The target is an ImmA/IrrE family metallo-endopeptidase from Bacteroidales.

Target sequence: MIRQELNITVKGKKWHVTAFYPVTRYHVNEIMHTLRDLGCDGYSLKRAYMNLSTGQVNNGLTFSNFFSRESVVVFAMSTSPEQYFNLIVHELHHLSVHVAVANGLDLEGEETCYINGDIAQMMFPTIKRLICDCHDKDIDVKLEKHAT

Starting minibinder: RVNLKNMPQPGAERELAELFKEARKEAKTFEEYVEILARRLNISRKQARILAENTWDSAEKLLQ

Predicted structure:
């Protein structure tokens, strides 16, 4: 499991994102600690636990604290590169909408679109490796091709 | 797939965005905006001030 932390700037203020990928049921405790530290509690924390404990593939979670300007995104294991890409786009959409709403932005505006694109761009080196690592041999060949 | 946020009255994100816009339109001052957010979201005044600080200027631009 990779834990990635990144920051974006929205309306001159930071928004912090922690991303976990790929996640299995064996990673639940670390993620639950992170969620609690970000102020996830009560029903939301129970929902997160039930979701993460299933160990379901193609599963994800997005949590945001609008008061502290922090988010967690979680990406489980995937059944195919195409499904993993679908999962990533799905969770990043939730994240970008959370950030836009928390900052009073137009949900259909260009600034919201750039937030989504900027986060995806920051995550892309890791996303590329995970999508291409469906087979260890395939990822090694692909990296050599683009590097030469 | 689970979409979570730490808001006391969970709803669709579009509805929450409209709440900020409507509250901003109703408020004559920043402090009134804080009071409206605290009431409509059923959150503390301290929490409402944080949200108000983050949305006050942006929400005004959307009303123009």
């Amino acid at each position: 499991m990779i834990r990635q932390e990144l920051n974006i700037t929205v309306k001159g203020k930071k928004w912090h994102v922690t991303a976990f990928y790929p996640v299995t049921r064996y990673h639940v405790n670390e993620i639950m600690h992170t969620l609690r530290d970000l102020g996830c509690d009560g029903y939301s924390l129970k929902r997160a636990y039930m979701n993460l404990s299933t160990g379901q593939v193609n599963n994800g979670l997005t949590f945001s604290n609008f008061f502290s300007r922090e988010s967690v995104v979680v990406f489980a294991m995937s059944t195919s590169p195409e499904q993993y890409f679908n999962l990533i786009v799905h969770e990043l959409h939730h994240l970008s909408v959370h950030v836009a709403v928390a900052n009073g932005l137009d949900l259909e505006g260009e600034e919201t679109c750039y937030i989504n694109g900027d986060i995806a761009q920051m995550m892309f080196p890791t996303i590329k490796r995970l999508i291409c690592d469906c087979h260890d041999k395939d990822i090694d060949v692909k990296l050599e091709k683009h590097a030469t | 797939r689970v979409n979570l946020k730490n808001m006391p009255q969970p709803g669709a994100e579009r509805e929450l965005a409209e709440l900020f816009k409507e509250a901003r339109k109703e408020a004559k001052t920043f402090e009134e905006y804080v009071e409206i957010l605290a009431r409509r979201l059923n959150i503390s005044r301290k929490q409402a001030r944080i949200l108000a600080e983050n949305t006050w200027d942006s929400a005004e631009k959307l009303l123009q």

None of these binders has been made or assayed; every structure and binding effect is a prediction.

## Variant 1: N6D

Carrying N6D, the binder is predicted to bind far worse than the incumbent, here the starting design. Binder N6, in the N-terminal loop, lies against target F63 and N65 and shares a backbone hydrogen bond with target S64. The variant has no reliable placement on the target. With the loop in this arrangement, a charge beside the phenylalanine may be costly.

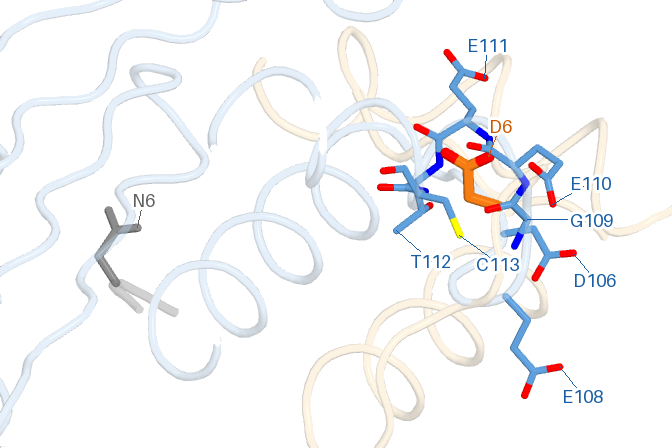
N6D overlaid on the incumbent's pose with target D106 and E108 to C113, showing the old side chain in gray, the new one in orange and target residues in blue. Dashes in these pictures mark polar contacts in a single prediction; the text follows the consensus of the predictions, so the two can differ.

## Variant 2: L4G/K5D

The L4G/K5D variant brings a large loss in predicted affinity. In the binder's loop, L4 nestles among target S44, R47, A48, L61 and F63, while K5 rests on target F66. Glycine removes the hydrophobic side chain and adds flexibility, and aspartate shortens its neighbor and reverses the charge. Either could explain why no dependable complex emerges.

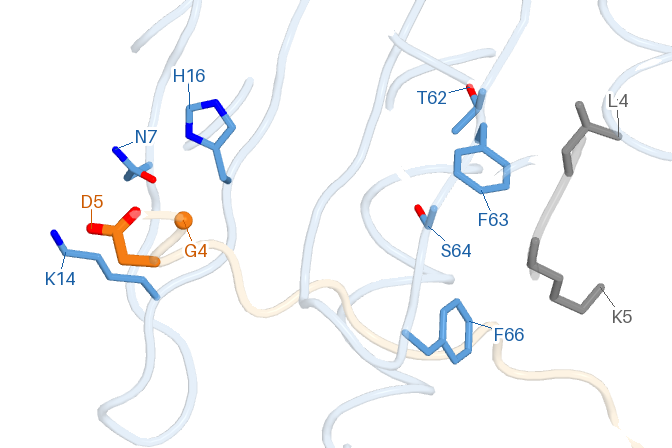
L4G/K5D overlaid on the incumbent's pose, with target residues including T62, F63, S64 and F66.

## Variant 3: K61R

Next is K61R, whose modelled binding is much weaker than the incumbent's. Binder K61, on helix 3, sits near the like charge of target K11. Arginine keeps that charge, and the variant's binding mode is uncertain. The contacts do not explain so large an effect from so conservative a substitution.

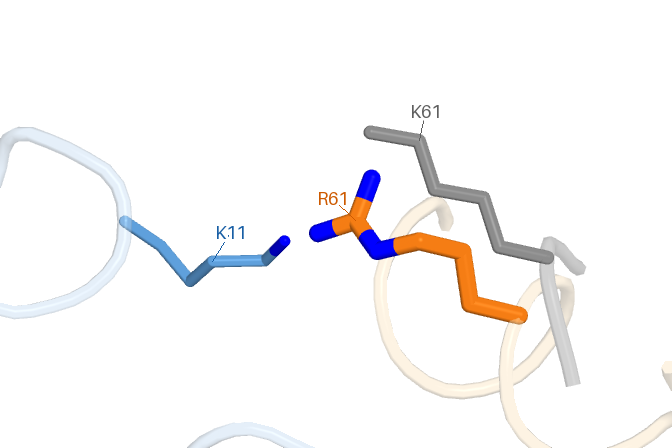
K61R overlaid on the incumbent's pose, with target K11.

## Variant 4: A17L/N54I

For binding to the target, A17L/N54I is predicted to be strongly detrimental. Binder A17 on helix 1 only grazes target V101, and binder N54 on helix 3 hydrogen-bonds to target K13. Leucine may crowd the first site, and isoleucine cannot make the side-chain bond at the second. No reliable complex is available to distinguish these explanations.

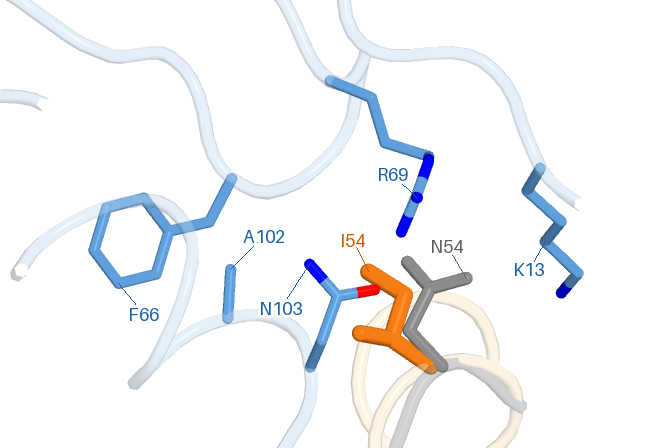
N54I overlaid on the incumbent's pose, with target K13, F66, R69, A102 and N103.

## Variant 5: N6Q/N54L

Swapped into the incumbent, N6Q/N54L is expected to impair binding severely. Glutamine lengthens the binder side chain next to target F63 and N65, while leucine gives up the hydrogen bond from binder position 54 to target K13. The placement is again uncertain. Two poor results with a hydrophobic residue at 54 suggest that its amide matters, although each includes another substitution.

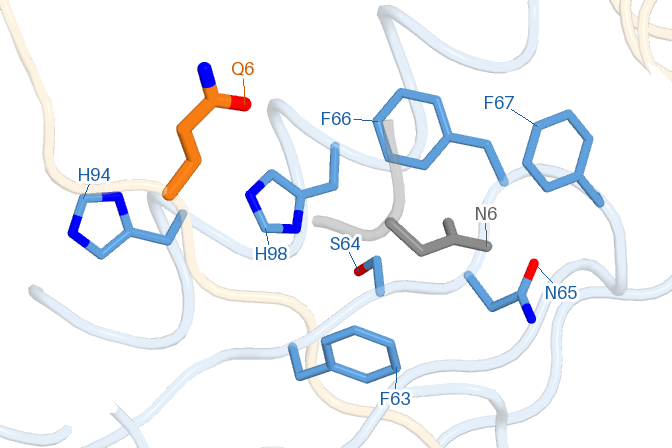
N6Q overlaid on the incumbent's pose, with target residues including F63, S64, N65 and F66.

## Variant 6: A59L

With A59L, the binder is predicted to bind far better than the incumbent. Binder A59 on helix 3 hardly reaches target G104, whereas leucine packs against it. Glycine leaves its backbone exposed, so a longer nonpolar side chain plausibly fills space that alanine leaves empty.

Binder E13 also gains a hydrogen bond to target H94. The N-terminal loop loosens: binder R1 loses its hydrogen bonds to target H90 and the N58 backbone, and binder V2 loses its backbone pairing with target G60. Those bonds appear dispensable. A59L is carried forward as the new incumbent.

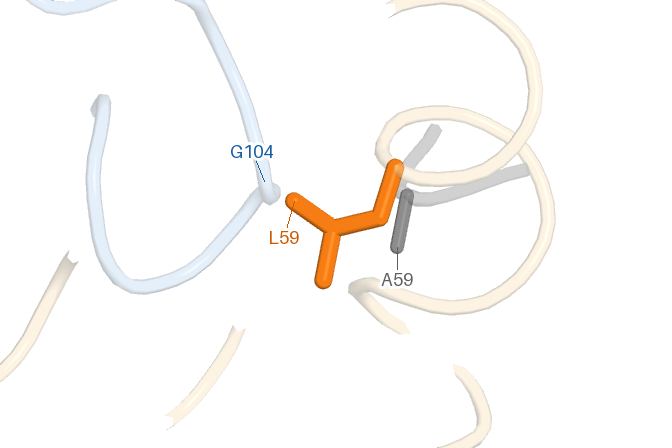
A59L with target G104.

## Variant 7: L62F

L62F produces a steep drop in predicted affinity. Binder L62, near the end of helix 3, lies against target D106. A rigid aromatic ring may fit this loop surface less readily than leucine, but the variant has no trustworthy placement in which to check that.

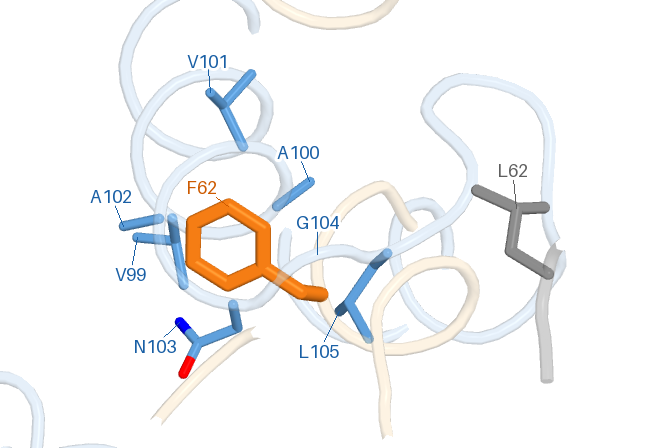
L62F overlaid on the incumbent's pose, with target V99 to L105.

## Variant 8: L4I/N54D

The computed binding of L4I/N54D is much weaker than the incumbent's. Binder L4 now only brushes target T62, F63 and S64, and isoleucine keeps its hydrophobic character. At binder position 54, aspartate could in principle pair with target K13, yet no dependable complex results. Suspicion falls on losing the neutral, hydrogen-donating amide, though the two substitutions are not separated.

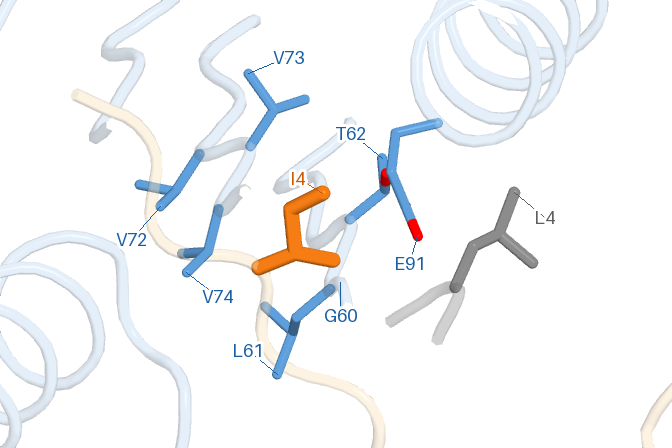
L4I overlaid on the incumbent's pose, with target residues including G60, L61, T62 and E91.

## Variant 9: M7I/L16F

M7I/L16F is predicted to be detrimental to binding. Binder M7 has no persistent target contact in the incumbent, while isoleucine there reaches target F66 and F67. On helix 1, phenylalanine at 16 touches the same target residues as leucine, F66 and V101.

Binder R1 regains its hydrogen bonds to target H90 and the N58 backbone, but binder E13 stops packing against target H98. The larger ring may disturb the seating of helix 1, although the contacts do not settle the cause.

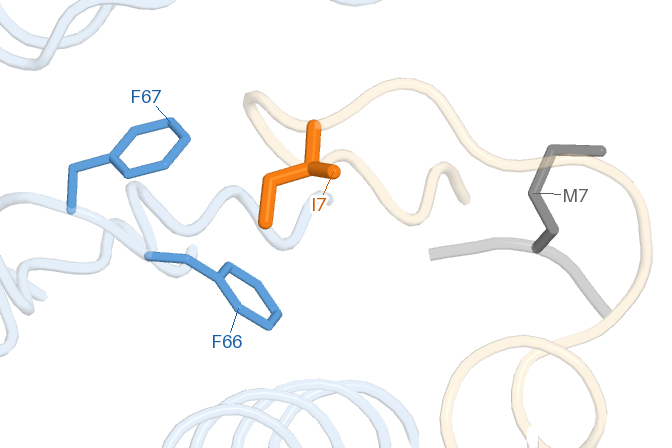
M7I with target F66 and F67, the incumbent overlaid on the variant's pose.

## Variant 10: R1Y/N6Q

Introducing R1Y/N6Q leaves predicted binding about where it was. Binder R1 forms a salt bridge with target D41 in the incumbent, and tyrosine trades it for glancing contacts with target S44, G60, H90 and E91. Neither asparagine nor glutamine at binder position 6 holds a lasting contact. Both positions seem to contribute little in this pose, and the incumbent is retained.

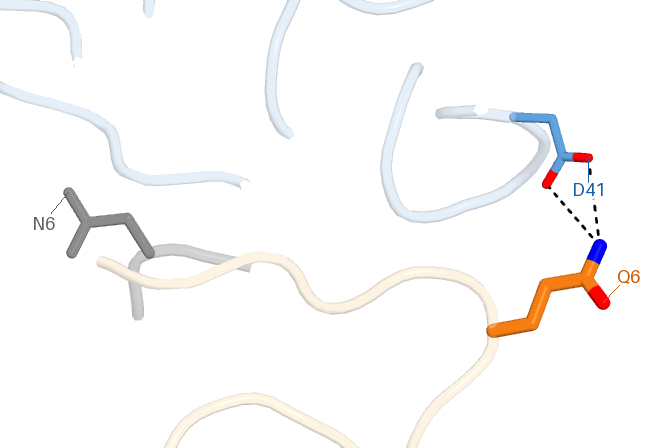
N6Q with target D41, the incumbent overlaid on the variant's pose.

## Variant 11: L4I/P8D

Carrying L4I/P8D, the binder is expected to bind better than the incumbent. The pose shifts, and binder position 4 moves from skimming target T62, F63 and S64 to packing against target F66 and F67. Binder P8 has no stable partner, whereas aspartate forms a salt bridge with target R47. The backbone of binder K5 also gains a hydrogen bond to target S44, and binder M7 settles against target H98.

The loop now appears anchored by both hydrophobic packing and a charge pair, so neither substitution takes sole credit. The result also makes N54D the likelier liability in variant 8. L4I/P8D joins A59L in the incumbent.

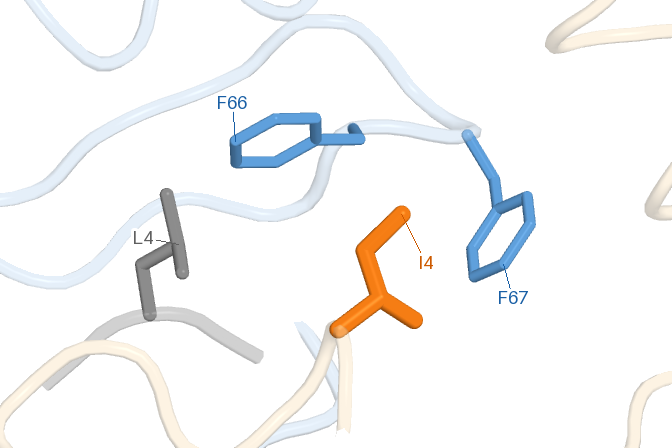
L4I with target F66 and F67, the previous incumbent overlaid on the variant's pose.

## Variant 12: I50Q

For I50Q, predicted affinity is roughly at parity with the incumbent. Binder I50 on helix 3 packs against target F67, and glutamine hydrogen-bonds to that residue's backbone instead. One interaction seems to compensate for the other. Isoleucine stays.

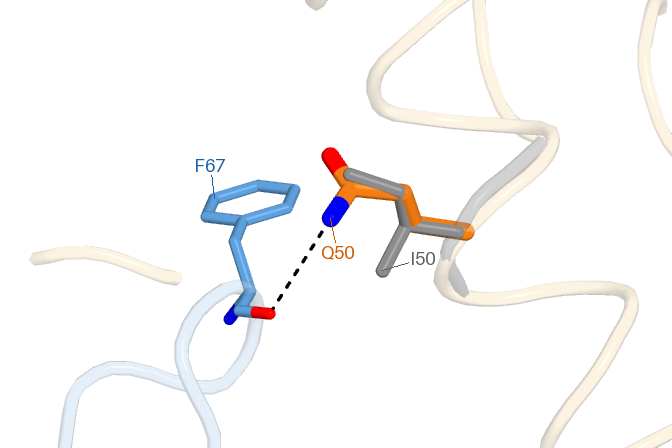
I50Q with target F67.

## Variant 13: S58L

S58L gives modelled binding far weaker than the incumbent's. Binder S58 on helix 3 hydrogen-bonds to the backbone of target N103 and sits against target G104. Leucine has no hydroxyl and needs more room, which probably explains the lack of a reliable complex. Unlike its neighbor at 59, this position seems to call for a small polar residue.

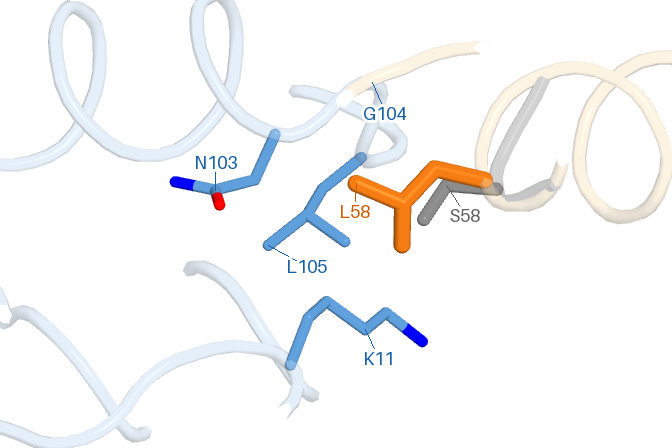
S58L overlaid on the incumbent's pose, with target K11, N103, G104 and L105.

## Variant 14: F20L/L59S

For target binding, F20L/L59S is computed to be highly detrimental. Binder position 20 on helix 1 still meets target V101 as leucine. Serine at binder position 59, however, gives up the packing against target G104 and makes only faint contact with target L105 and E111.

Binder D57 gains a backbone hydrogen bond to target K11, but binder L51 leaves target F66 and F67, and binder S58 loses its bond to target N103. Helix 3 appears to come unseated. That fits the benefit of A59L, although F20L may contribute.

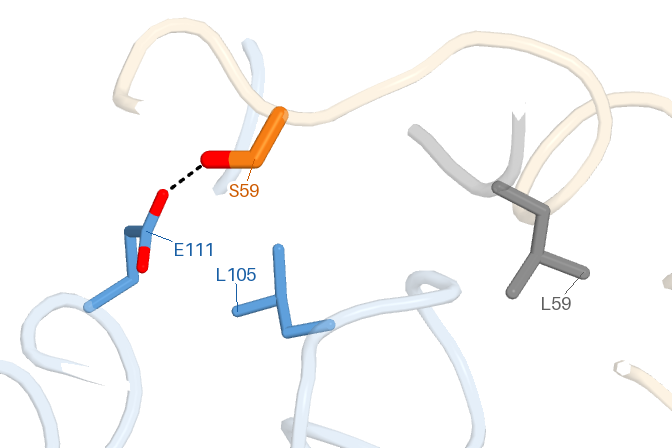
L59S with target L105 and E111, the incumbent overlaid on the variant's pose.

## Variant 15: L62M

Placed in the incumbent, L62M does not appreciably alter predicted binding. Methionine keeps the binder's contact with target D106 and extends to target L105. Its flexible chain may adapt where the ring of L62F could not, but the added contact brings no clear gain, and leucine is kept.

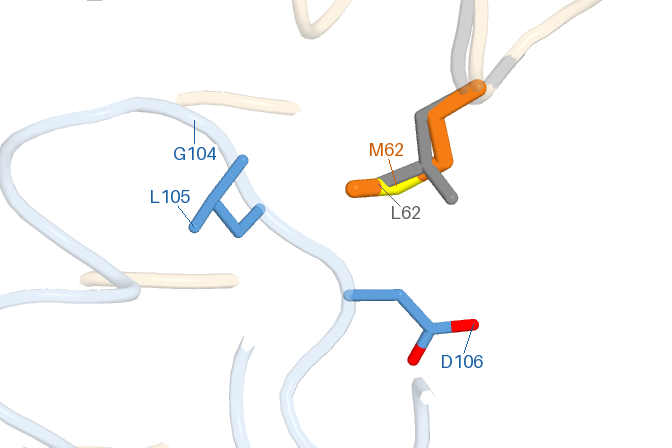
L62M with target G104, L105 and D106.

## Variant 16: N6D/T55N

With N6D/T55N, the binder is predicted to bind better than the incumbent. Binder N6 only skims target Y43, S44 and R47, whereas aspartate hydrogen-bonds to target S44 and forms a salt bridge with target R47. On helix 3, binder T55 touches target N103 and G104, and asparagine keeps only N103. Binder K5 gains a hydrogen bond to the target G39 backbone, binder Q9 meets target R47, and binder A17 moves from target L107 to V101.

N6D alone is strongly unfavorable in variant 1, where position 6 faces target F63. The rearranged loop offers it an arginine, which plausibly explains the reversal, though T55N may share the credit. Both substitutions are carried forward.

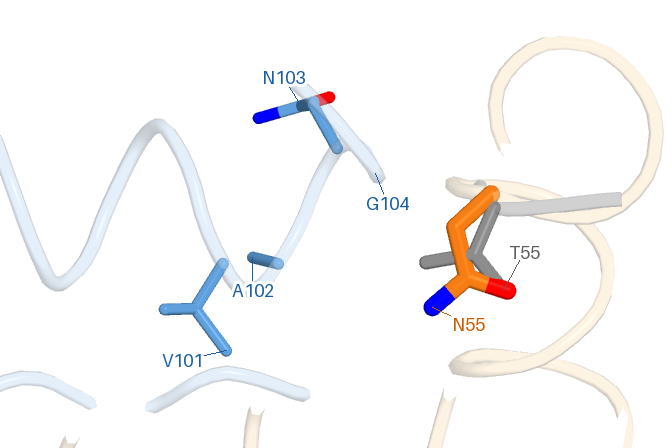
T55N with target V101, A102, N103 and G104.

## Variant 17: D6V/L51K

The D6V/L51K variant shows a large predicted loss of affinity. Valine cannot reproduce binder D6's bonds to target S44 and R47. Lysine replaces binder L51 on helix 3, bringing a charge to the position that covers target F66 and F67. Either change could account for the absence of a dependable complex.

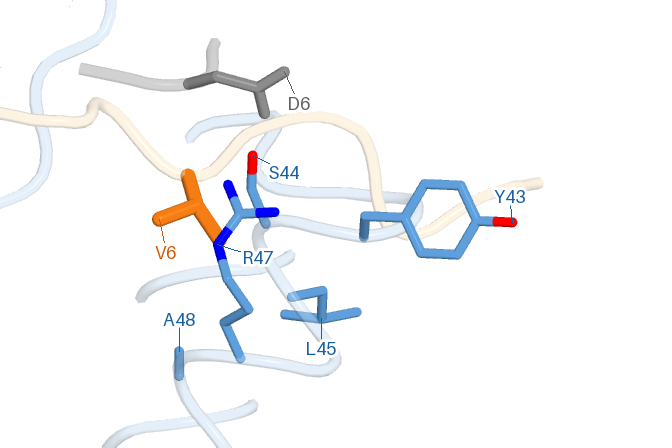
D6V overlaid on the incumbent's pose, with target Y43, S44, L45, R47 and A48.

## Variant 18: N55Y

Binding computed for N55Y is much weaker than the incumbent's. Binder N55 fits against target N103, as threonine does in earlier designs. Tyrosine is considerably larger than either and may keep helix 3 from approaching the target, though its placement is too uncertain to confirm a clash.

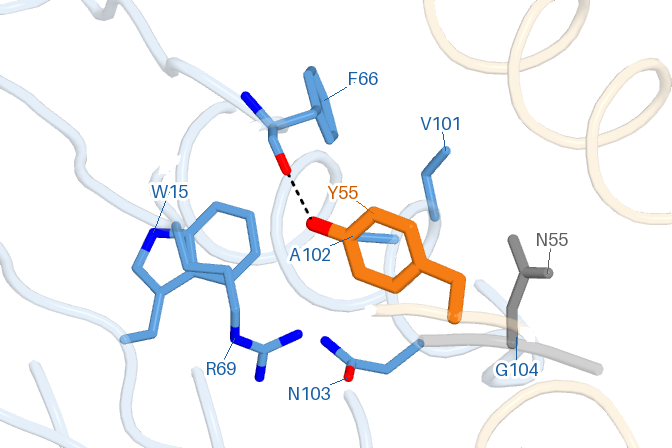
N55Y with target residues including F66, R69, V101, N103 and G104.

## Variant 19: I4N/L62V

I4N/L62V is predicted to be severely detrimental to binding. Asparagine at binder position 4 abandons target F66 and F67 for a slight contact with target S64. Valine at binder position 62 falls short of leucine's packing against target D106, only brushing G104 to D106.

The pose shifts. Binder N54 gains a hydrogen bond to the target F66 backbone, but binder K5 loses its bonds to target G39, D41 and S44. Losing the hydrophobic anchor may release the loop, although both substitutions weaken packing.

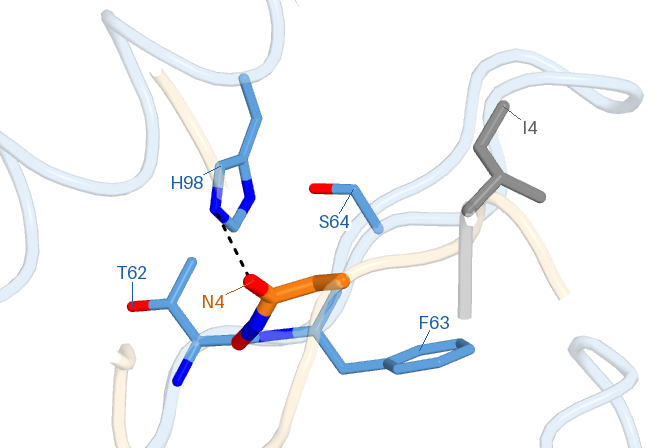
I4N with target T62, F63, S64 and H98, the incumbent overlaid on the variant's pose.

## The resulting design and what the predictions favor

The best design is variant 16, which carries L4I/N6D/P8D/T55N/A59L. Its interface is modelled with confidence, and it is predicted to bind far better than the starting design.

Final sequence: RVNIKDMDQPGAERELAELFKEARKEAKTFEEYVEILARRLNISRKQARILAENNWDSLEKLLQ

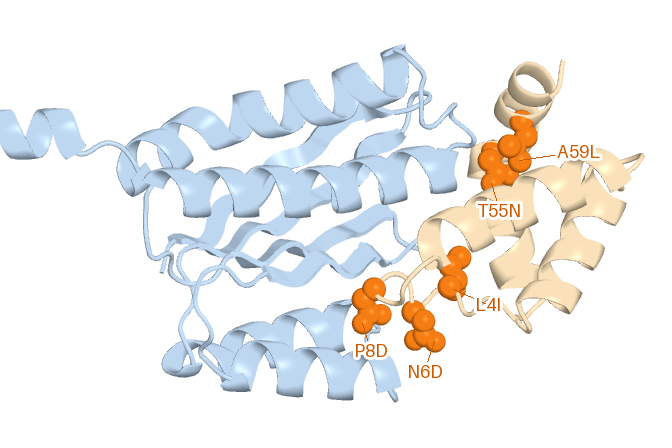
The whole final complex, with the target in pale blue, the binder in pale orange and side chains that differ from the start as orange spheres.

The predictions favor hydrophobic cover for target F66 and F67, supplied by binder I4, M7, L16, I43, I50 and L51, although position 50 also accepts glutamine. Target V101 is covered by binder L16, A17 and F20, and nearby binder E13 hydrogen-bonds to target H94 and H98. In the final loop arrangement, they favor aspartates at binder positions 6 and 8 facing target R47, and lysine at 5 facing target D41.

Along helix 3, the preference is for asparagine at 54, which ends up bonded to target R69, a compact polar residue at 55, and serine at 58 for the target N103 backbone. Leucine at 59 against target G104 gives the only predicted gain traceable to a single substitution. Leucine or methionine suits 62, against target D106.

The predictions argue against bulk at binder positions 55 and 58, phenylalanine at 62 and arginine at 61. On the weaker evidence of paired substitutions, they also discourage replacing N54, putting serine at 59 or removing the hydrophobic side chains at 4 and 51. An acidic residue at 6 is favored only where the loop presents it to target R47.